How does an antibody grip a surface where positive and negative charges sit side by side? The target here is a bacterial protein described as a transcription regulator PadR N-terminal domain-containing protein. The site mixes arginines and a lysine with glutamates and aspartates, and a histidine and a tyrosine lie close by. A charged side chain that suits one target residue may repel its neighbour, while a greasy one may leave a charge unanswered. The binder is an antibody Fv, with chains VH and VL, each numbered sequentially. Everything said about binding below rests on a computed interface prediction, and the structures are modelled too; nothing has been measured.

Target sequence: MASPDALRGHVDAMLLSVLADGPVHGYGAIERIRERSDGALDFPSGTVYPALKRLEGRGLIEGEWASSGRSKRVYRLTPAGTRALADERSDWAATSTVISRVLGAARA

Starting design, the first running best: VH: EVQLQQSGAELARPGASVKLSCKASGYISTYYIMQWVKQRPGQGLEWIGAIGMRNGNTRYIQNFKGKATLTADKSSSTAYMQLSSLASEDSAVYYCARRNYISPGIGLDYWGQGTSVTVSS VL: DIVMTQSPASLSMAIGEKVTIRCITSTDLRFVLNWYQQKPGEPPKLLISETDDLEPGVPSRFSSSGYGTDFVFTIENMLSEDVADYYCLQGIGGIYTFGGGTKLEIK

Structure prediction before any mutation:
Amino acid sequence: MASPDALRGHVDAMLLSVLADGPVHGYGAIERIRERSDGALDFPSGTVYPALKRLEGRGLIEGEWASSGRSKRVYRLTPAGTRALADERSDWAATSTVISRVLGAARA
Amino acid sequence: EVQLQQSGAELARPGASVKLSCKASGYISTYYIMQWVKQRPGQGLEWIGAIGMRNGNTRYIQNFKGKATLTADKSSSTAYMQLSSLASEDSAVYYCARRNYISPGIGLDYWGQGTSVTVSS
Amino acid sequence: DIVMTQSPASLSMAIGEKVTIRCITSTDLRFVLNWYQQKPGEPPKLLISETDDLEPGVPSRFSSSGYGTDFVFTIENMLSEDVADYYCLQGIGGIYTFGGGTKLEIK
Repeated sequence: MASPDALRGHVDAMLLSVLADGPVHGYGAIERIRERSDGALDFPSGTVYPALKRLEGRGLIEGEWASSGRSKRVYRLTPAGTRALADERSDWAATSTVISRVLGAARA
Repeated sequence: EVQLQQSGAELARPGASVKLSCKASGYISTYYIMQWVKQRPGQGLEWIGAIGMRNGNTRYIQNFKGKATLTADKSSSTAYMQLSSLASEDSAVYYCARRNYISPGIGLDYWGQGTSVTVSS
Repeated sequence: DIVMTQSPASLSMAIGEKVTIRCITSTDLRFVLNWYQQKPGEPPKLLISETDDLEPGVPSRFSSSGYGTDFVFTIENMLSEDVADYYCLQGIGGIYTFGGGTKLEIK
């Protein structure tokens, strides 16, 4: 069982990952994360929007206001964001292997 | 095109249980959550709950806890809803629905045709 | 728990008239509210997403506006084919809530 608190430090990478599936606004990104996690991760907008601002400030994503509504900001990955996502995936693979060994989950 | 095919109508006695199915085909993404909705004759739509198709995680609105049990078989892309301790108020059409993953927002884009459940003595 | 108050519950309109349906919510939804149409014997059909985005194939006489807790759905120039039940829907937090519905009939 994955808790949002336990995974809060990884929200930036999750946002990059769901944006790789195409442009979307912040609530759509929350829903993509919920669906990718089979309902386990319900990040609040108060967590997601600051992360989107942070990623945009780093040039990893770019936002554009949709002409309809004028309250909707649609985000997409930049080339730098695509590279950052690849690095995050590699880092997670290494980290999760190490943590699993330390936890000793295979012991009967 | 995504399609949701639901099982056929059910006729049941009070106190019995029925198990409804919803089979999905034509998906763009394997990551989805199936929603279940109730509609009594001449009445509005009422959300029952949802199930994550890969891990079986469920959510229910309070009124349906103990009444509905959601399960899933990811190998056949089929979601199930069991209704227990049937009573006349459970006579309704039951829908399965889900969103299109790439659409923005929370809209339920795909709906099954509905399964009618009739509870009579 | 989010409360969705939809009004009116029923409405009789003549062809060519303007239809107005309101949805008031207990929680700030910003722009995240959807509208559905349901004709007899059919499943609901998504008409408008994200407050004001018409779904493909939906005629331009349908529109909606609002932000936060007060949303309005409009049909300009009602046609006989618009006879249906209409619902607002929210699902923030992965728990969906429908409004009570509006039965639209021809006068």

Is binding impaired by VH p.Tyr31Ser + VH p.Ile33Val + VL p.Gly94Leu? Yes, badly impaired, by prediction, so the running best stays. In CDR-H1, Tyr31 packs against target Arg36 and Ile33 against target Arg34 and Glu35. Gly94, in CDR-L3, only grazes Arg34. The new design has no reliably modelled pose, so its own contacts can't be read. One possible reason is that leucine forces bulk into a spot where glycine has no side chain, but the three mutations aren't separated.

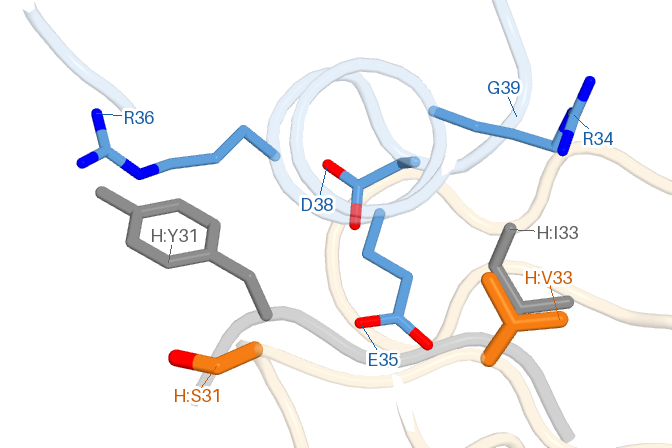
VH p.Tyr31Ser and p.Ile33Val in orange over the old side chains in gray, laid onto the earlier design's pose, with target Arg34, Glu35, Arg36, Asp38 and Gly39 in blue. In every panel, a dashed line is a polar contact in that particular model; the discussion ignores those that don't recur across predictions.

Does VH p.Gly105Lys + VL p.Phe31Gly + VL p.Asp53Val favour binding or disfavour it? It strongly disfavours it, according to the model, and the running best is unchanged. Phe31, in CDR-L1, lies against target His25, Tyr27, Ser71 and Lys72. Asp53, in CDR-L2, hydrogen-bonds to Ser68 and forms a salt bridge with Lys72. Gly105, in CDR-H3, makes only slight contact with His25, Gly28 and Glu31. No dependable pose emerges for the replacements. Losing both an aromatic ring and a negative charge facing Lys72 probably hurts, though the shares can't be divided.

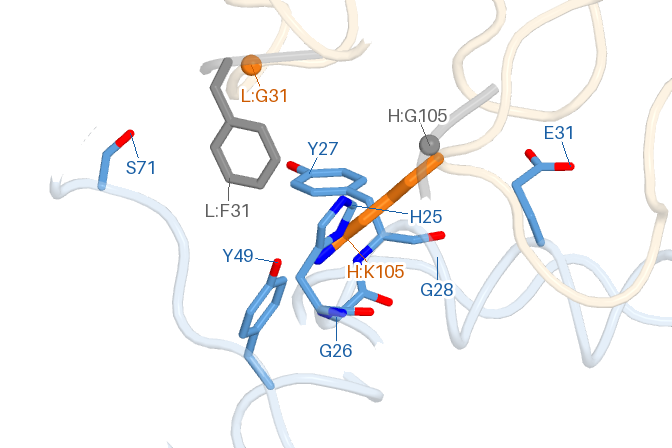
VL p.Phe31Gly and VH p.Gly105Lys, laid onto the earlier design's pose, near target His25, Gly26, Tyr27, Gly28, Glu31, Tyr49 and Ser71.

Does VH p.Ile102Val + VH p.Pro104Gln + VL p.Arg30Glu reduce the binder's affinity for the target? No, it is predicted to raise it, and all three mutations are carried forward. In CDR-H3, Val102 keeps the backbone hydrogen bond to target Arg32 that Ile102 makes. Pro104 packs on His25; Gln104 instead hydrogen-bonds through its side chain to the backbone of Pro23, and through its own backbone to His25. In CDR-L1, Glu30 still packs on Tyr27, as Arg30 does. Nearby, VH Tyr101 gives up a hydrogen bond to Arg36 and gains a backbone one to Arg32. The polar glutamine plausibly helps by offering hydrogen bonds that proline's side chain can't, but no single mutation is isolated.

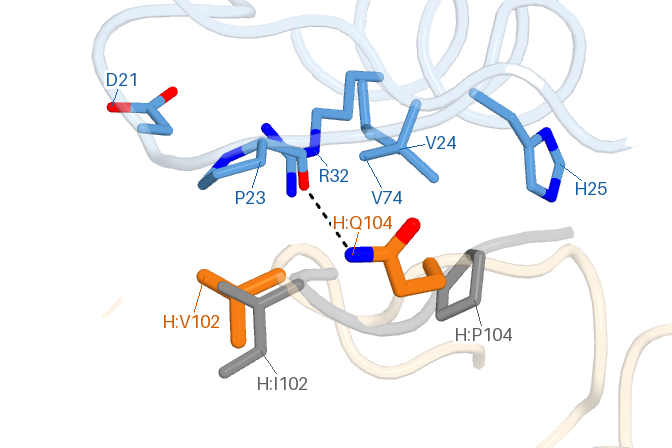
VH p.Pro104Gln and p.Ile102Val, with target Asp21, Pro23, Val24, His25, Arg32 and Val74.

Is binding impaired by VH p.Arg99Lys + VH p.Tyr101Phe + VL p.Phe31Asp? Yes, the prediction has it severely impaired, and the running best holds. In CDR-H3, Arg99 forms a salt bridge with target Glu35 and packs on Glu31, despite having Arg32's like charge close by. Tyr101 hydrogen-bonds to Asp21 and packs among Asp21, Arg32, Glu35 and Arg36. VL Phe31 covers His25, Ser71 and Lys72. The altered design yields no trustworthy pose. Lysine keeps the positive charge, so the likelier losses are tyrosine's hydroxyl and the VL ring, though this design can't tell them apart.

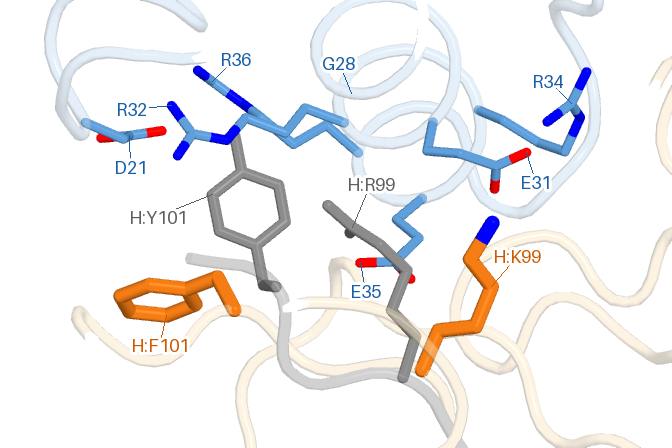
VH p.Tyr101Phe and p.Arg99Lys, laid onto the earlier design's pose, around target Asp21, Gly28, Glu31, Arg32, Arg34, Glu35 and Arg36.

Does VH p.Gly52Asp + VH p.Arg99Tyr + VL p.Gly94Asp favour binding or disfavour it? It disfavours it, and by a large predicted margin; nothing is carried forward. Gly52, in CDR-H2, just brushes target Asp38, and VL Gly94 just brushes Glu31 and Arg34. Arg99 holds its salt bridge with Glu35. What the new residues touch is unknown, as the pose isn't reliable. Charge offers a likely explanation: tyrosine can't replace arginine's positive charge, and Asp52 would bring a negative charge towards Asp38.

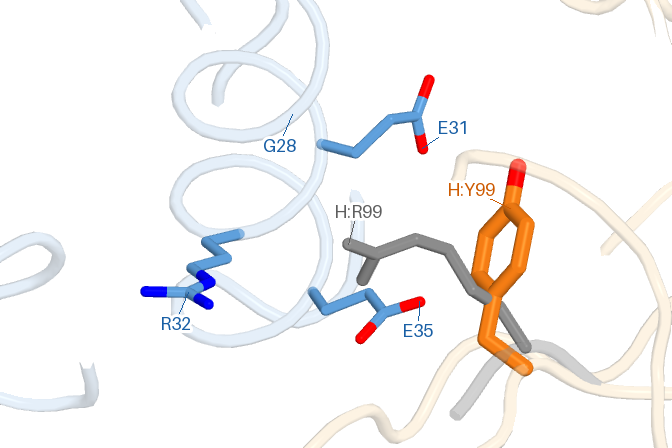
VH p.Arg99Tyr, laid onto the earlier design's pose, with target Gly28, Glu31, Arg32 and Glu35.

Does VH p.Arg99Thr + VH p.Tyr101Gln + VL p.Gly91Asn reduce the binder's affinity for the target? Yes, the computed drop is large, and the running best remains. The two CDR-H3 residues are again Arg99, paired with target Glu35, and Tyr101, bonded to Asp21 and packed on Arg32, Glu35 and Arg36. Gly91, in CDR-L3, has only a light touch on Glu31. The model gives no credible placement for the variant. Threonine lacks the charge and glutamine the aromatic ring, so both changes probably weaken this patch, in unknown proportion.

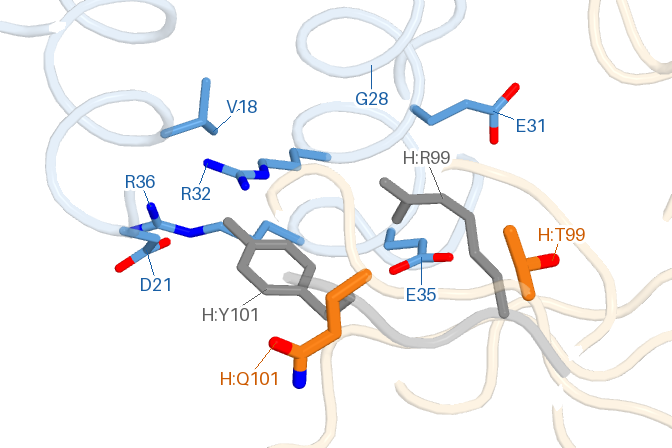
VH p.Tyr101Gln and p.Arg99Thr, laid onto the earlier design's pose, near target Val18, Asp21, Gly28, Glu31, Arg32, Glu35 and Arg36.

Is binding impaired by VL p.Glu50Arg + VL p.Asp52Pro + VL p.Gly93Pro? Yes, heavily impaired in the prediction, so the design is dropped. In CDR-L2, Glu50 hydrogen-bonds to target His25 with its side chain and to Lys72 with its backbone, while Asp52 forms a salt bridge with Lys72. Gly93, in CDR-L3, skims Arg34 and Asp42. With no firm pose, the new contacts stay unknown. Arginine would add positive charge near Lys72 just as proline removes a negative one, which is a reasonable inferred cause.

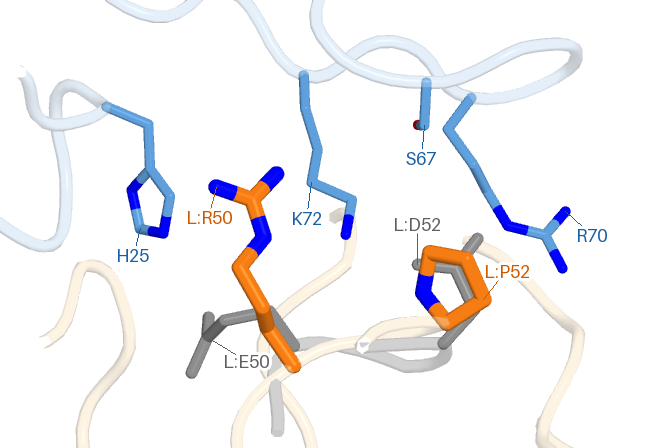
VL p.Glu50Arg and p.Asp52Pro, laid onto the earlier design's pose, with target His25, Ser67, Arg70 and Lys72.

Does VH p.Tyr31Ile + VH p.Arg99Lys + VH p.Ile106Val favour binding or disfavour it? Neither, it seems: predicted binding is about the same, and the running best is kept. Ile31 loses Tyr31's packing on target Arg36 and finds no lasting contact. Lys99 only skims Glu31 and Glu35, without arginine's salt bridge. Val106, in CDR-H3, still packs on Glu31 and adds Tyr27. Gln104 gains packing on Val24, but Tyr101 loses its backbone bond to Arg32. Gains and losses may offset each other; the contacts alone don't settle it. Lysine at 99 is evidently tolerable in this company.

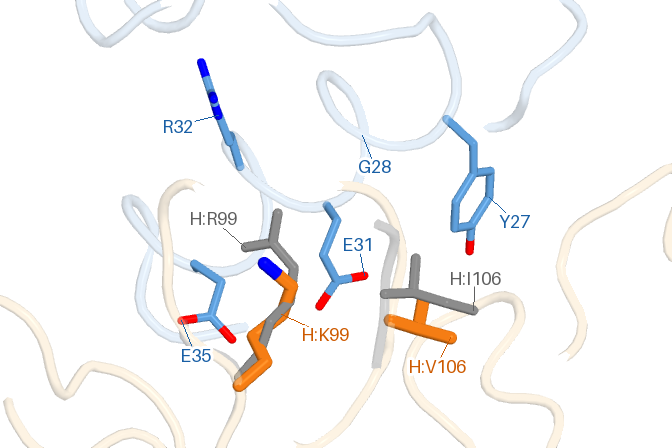
VH p.Arg99Lys and p.Ile106Val, with target Tyr27, Gly28, Glu31, Arg32 and Glu35.

Does VH p.Gly52Arg + VH p.Tyr101Ala + VH p.Val102Phe reduce the binder's affinity for the target? Yes, sharply, as far as the model can tell, and the running best survives. Tyr101 supplies the hydrogen bond to target Asp21 and broad packing. Val102 contributes a backbone bond to Arg32, and Gly52 barely meets Asp38. The variant has no pose worth reading. Alanine removes nearly all of tyrosine's side chain, a likely loss, though Arg52 and the bulky Phe102 could also contribute.

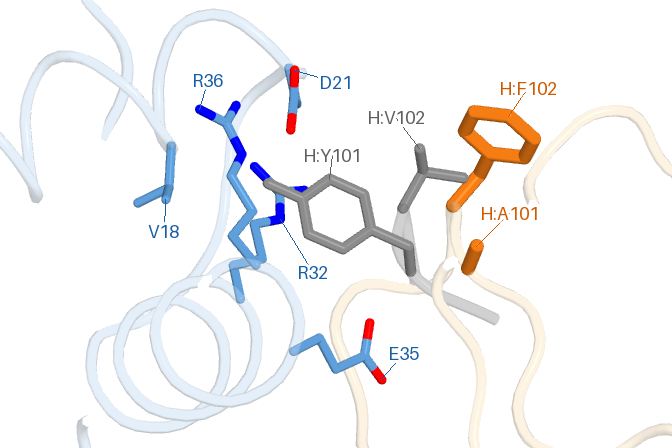
VH p.Tyr101Ala and p.Val102Phe, with target Val18, Asp21, Arg32, Glu35 and Arg36.

Is binding impaired by VH p.Asn55Leu + VH p.Arg99His + VL p.Gly91Glu? Yes, greatly impaired, the prediction says, and no mutation is kept. Asn55, in CDR-H2, packs on target Asp38, and its side chain hydrogen-bonds to the backbone of Ser37 and Asp38. Arg99 pairs with Glu35, and VL Gly91 lies lightly against Glu31. The replacements can't be placed with confidence. Glu91 would probably set a negative charge near Glu31's own, while histidine is a weaker stand-in for arginine's charge.

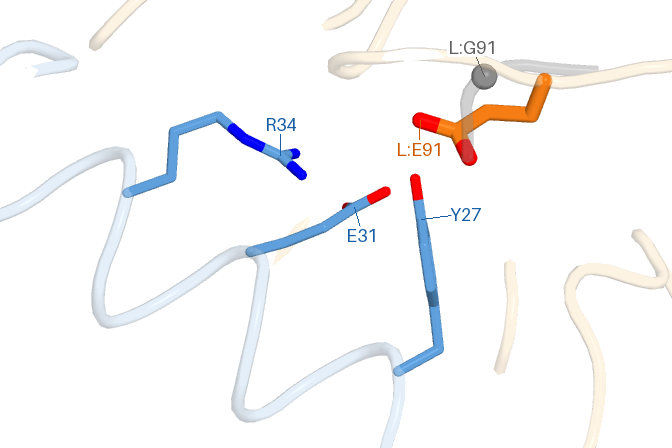
VL p.Gly91Glu, with target Tyr27, Glu31 and Arg34.

Does VH p.Ile33Leu + VH p.Arg54Asn + VL p.Ile92Leu favour binding or disfavour it? It favours it, on the model's reckoning, and all three mutations join the running best. Leu33 keeps packing on target Arg34, leaves Glu35 and reaches Asp38 and Gly39. In CDR-H2, Arg54 has a salt bridge with Asp38; Asn54 swaps it for a backbone hydrogen bond to the same residue. VL Leu92, in CDR-L3, packs on Tyr27 as Ile92 does. Around them, Asn57's side chain now bonds to Asp38's backbone and Arg59's to Gly39's, while VL Glu50 loses its bond to His25. The smaller asparagine may let CDR-H2 sit closer to Asp38, but the three effects aren't separated.

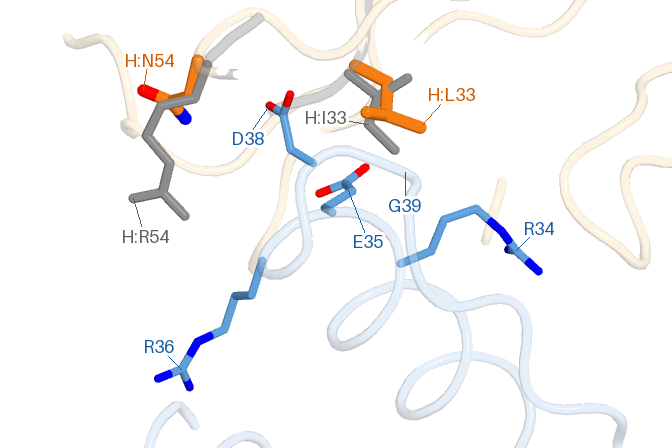
VH p.Ile33Leu and p.Arg54Asn, with target Arg34, Glu35, Arg36, Asp38 and Gly39.

Does VH p.Arg59Asp + VL p.Phe31Gly + VL p.Leu92Val reduce the binder's affinity for the target? Yes, by a wide predicted margin, and the running best stands. Arg59, in CDR-H2, forms a salt bridge with target Asp42 and bonds to Gly39's backbone, though Arg34's like charge is near. VL Phe31 spreads over His25, Tyr27, Ser71 and Lys72, and Leu92 packs on Tyr27. No solid pose is available afterwards. Asp59 would face Asp42 with the same charge, and glycine has no ring to offer, so either could be to blame.

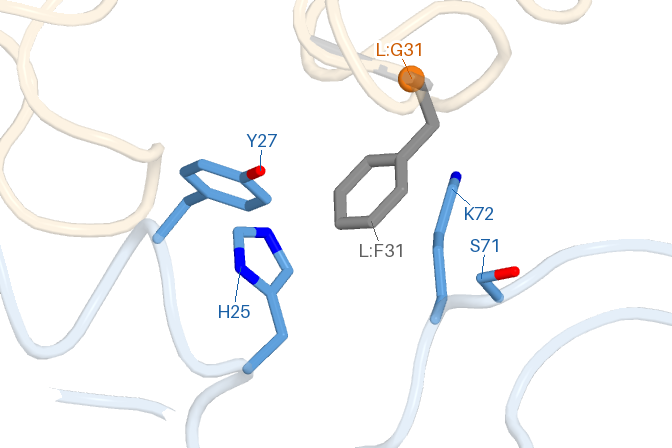
VL p.Phe31Gly, laid onto the earlier design's pose, with target His25, Tyr27, Ser71 and Lys72.

Is binding impaired by VH p.Asn57Phe + VH p.Arg99Phe + VL p.Phe31Gln? Yes, strongly impaired, in the model's view, so the running best is untouched. Asn57's side chain bonds to target Asp38's backbone, Arg99 pairs with Glu35, and VL Phe31 packs on His25, Tyr27, Ser71 and Lys72. Again the variant's pose is too uncertain to read. The swaps probably mismatch polarity: phenylalanine where polar or charged groups serve, and glutamine where a ring does.

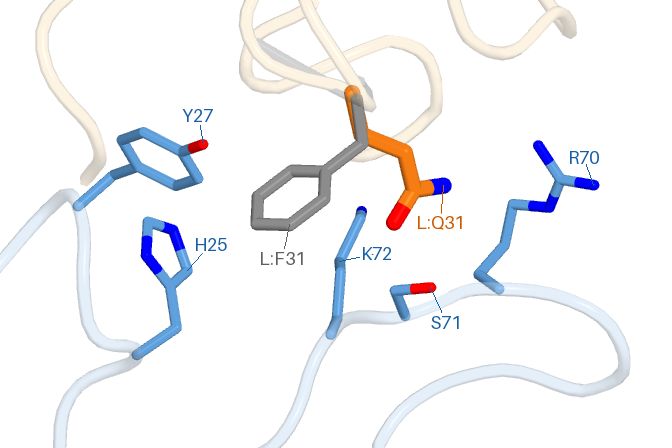
VL p.Phe31Gln, laid onto the earlier design's pose, with target His25, Tyr27, Arg70, Ser71 and Lys72.

Does VH p.Asn57Lys + VL p.Asp52Glu + VL p.Asp53Arg favour binding or disfavour it? It disfavours it, with a large predicted loss, and none of it is kept. This time the contacts can be read. Lys57 merely grazes target Asp38 and Ala40, without Asn57's hydrogen bond. Glu52 trades Asp52's salt bridge with Lys72 for a hydrogen bond to Ser68, and Arg53 finds no stable partner where Asp53 also pairs with Lys72. VH Arg59 and VL Glu50 each lose a hydrogen bond as well. The likely cost is that Lys72 loses both its salt bridges.

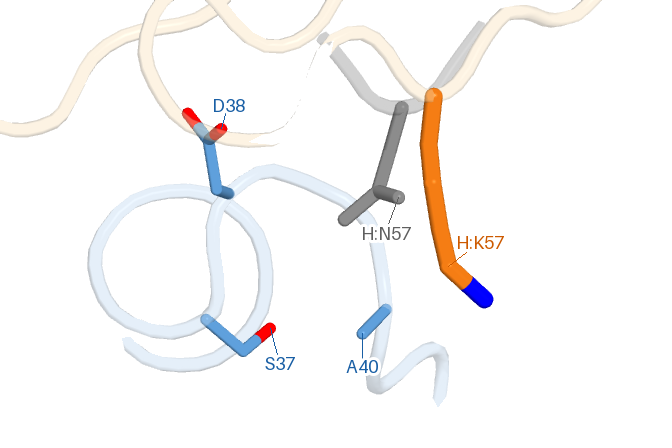
VH p.Asn57Lys, with target Ser37, Asp38 and Ala40.

Does VH p.Tyr32Phe + VH p.Asn55Gly + VL p.Gly93Asn reduce the binder's affinity for the target? No, it is expected to raise it, and all three mutations are adopted. Phe32, in CDR-H1, touches target Glu35 as faintly as Tyr32 does, and VL Asn93 stays at the edge of Arg34 and Asp42. Gly55 drops Asn55's packing on Asp38 but keeps the backbone hydrogen bond. Asn57 gains two more hydrogen bonds to Asp38, one from its backbone and one from its side chain. Perhaps the slimmer glycine gives Asn57 better access, though the combination leaves that open.

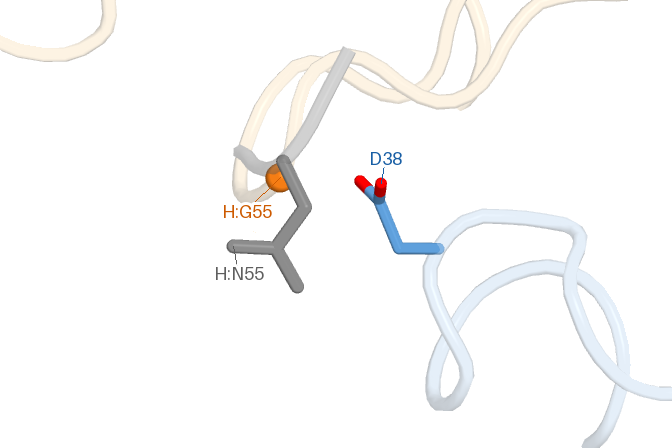
VH p.Asn55Gly, with target Asp38.

That last design is the overall best, and it is predicted to bind far better than the start: VH: EVQLQQSGAELARPGASVKLSCKASGYISTYFLMQWVKQRPGQGLEWIGAIGMNGGNTRYIQNFKGKATLTADKSSSTAYMQLSSLASEDSAVYYCARRNYVSQGIGLDYWGQGTSVTVSS VL: DIVMTQSPASLSMAIGEKVTIRCITSTDLEFVLNWYQQKPGEPPKLLISETDDLEPGVPSRFSSSGYGTDFVFTIENMLSEDVADYYCLQGLNGIYTFGGGTKLEIK

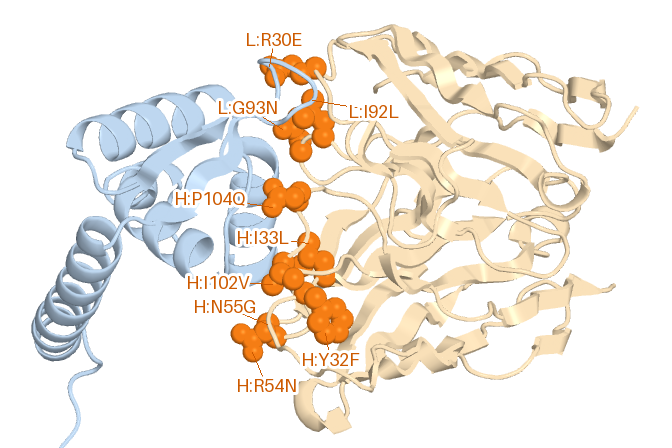
The whole final complex, with the target in pale blue, the binder in pale orange and the side chains that differ from the start as orange spheres.

What, then, does this target want from a binder? The predictions favour matching each charge locally. VL Asp52 and Asp53 answer target Lys72, and designs that alter either one fare badly, even with glutamate at 52. VH Arg99 answers Glu35; uncharged replacements appear only in losing designs, while lysine holds level once and fails once, in different company. VH Arg59 suits Asp42, and its one reversal to aspartate sits in a losing design.

Rings matter too. VH Tyr101 combines packing with a hydrogen bond to Asp21, and phenylalanine, glutamine and alanine all occur in losing designs. VL Phe31 covers His25, Tyr27 and Lys72, and glycine, aspartate and glutamine fare no better there. VH Tyr31 seems less strict, since isoleucine is tolerated once.

Around Asp38, the predictions favour a compact CDR-H2: asparagine at 54, glycine at 55 and asparagine at 57, with leucine at 33 beside them. VH Gln104 adds polar contacts at Pro23 and His25. It looks wise to avoid side chains at VH Gly52 and Gly105 and at VL Gly91 and Gly94, where every substitution tried belongs to a losing design; VL 93 accepts asparagine, but proline there keeps losing company. Since mutations always arrive in threes, these are leanings drawn from predictions, not proven rules for single residues.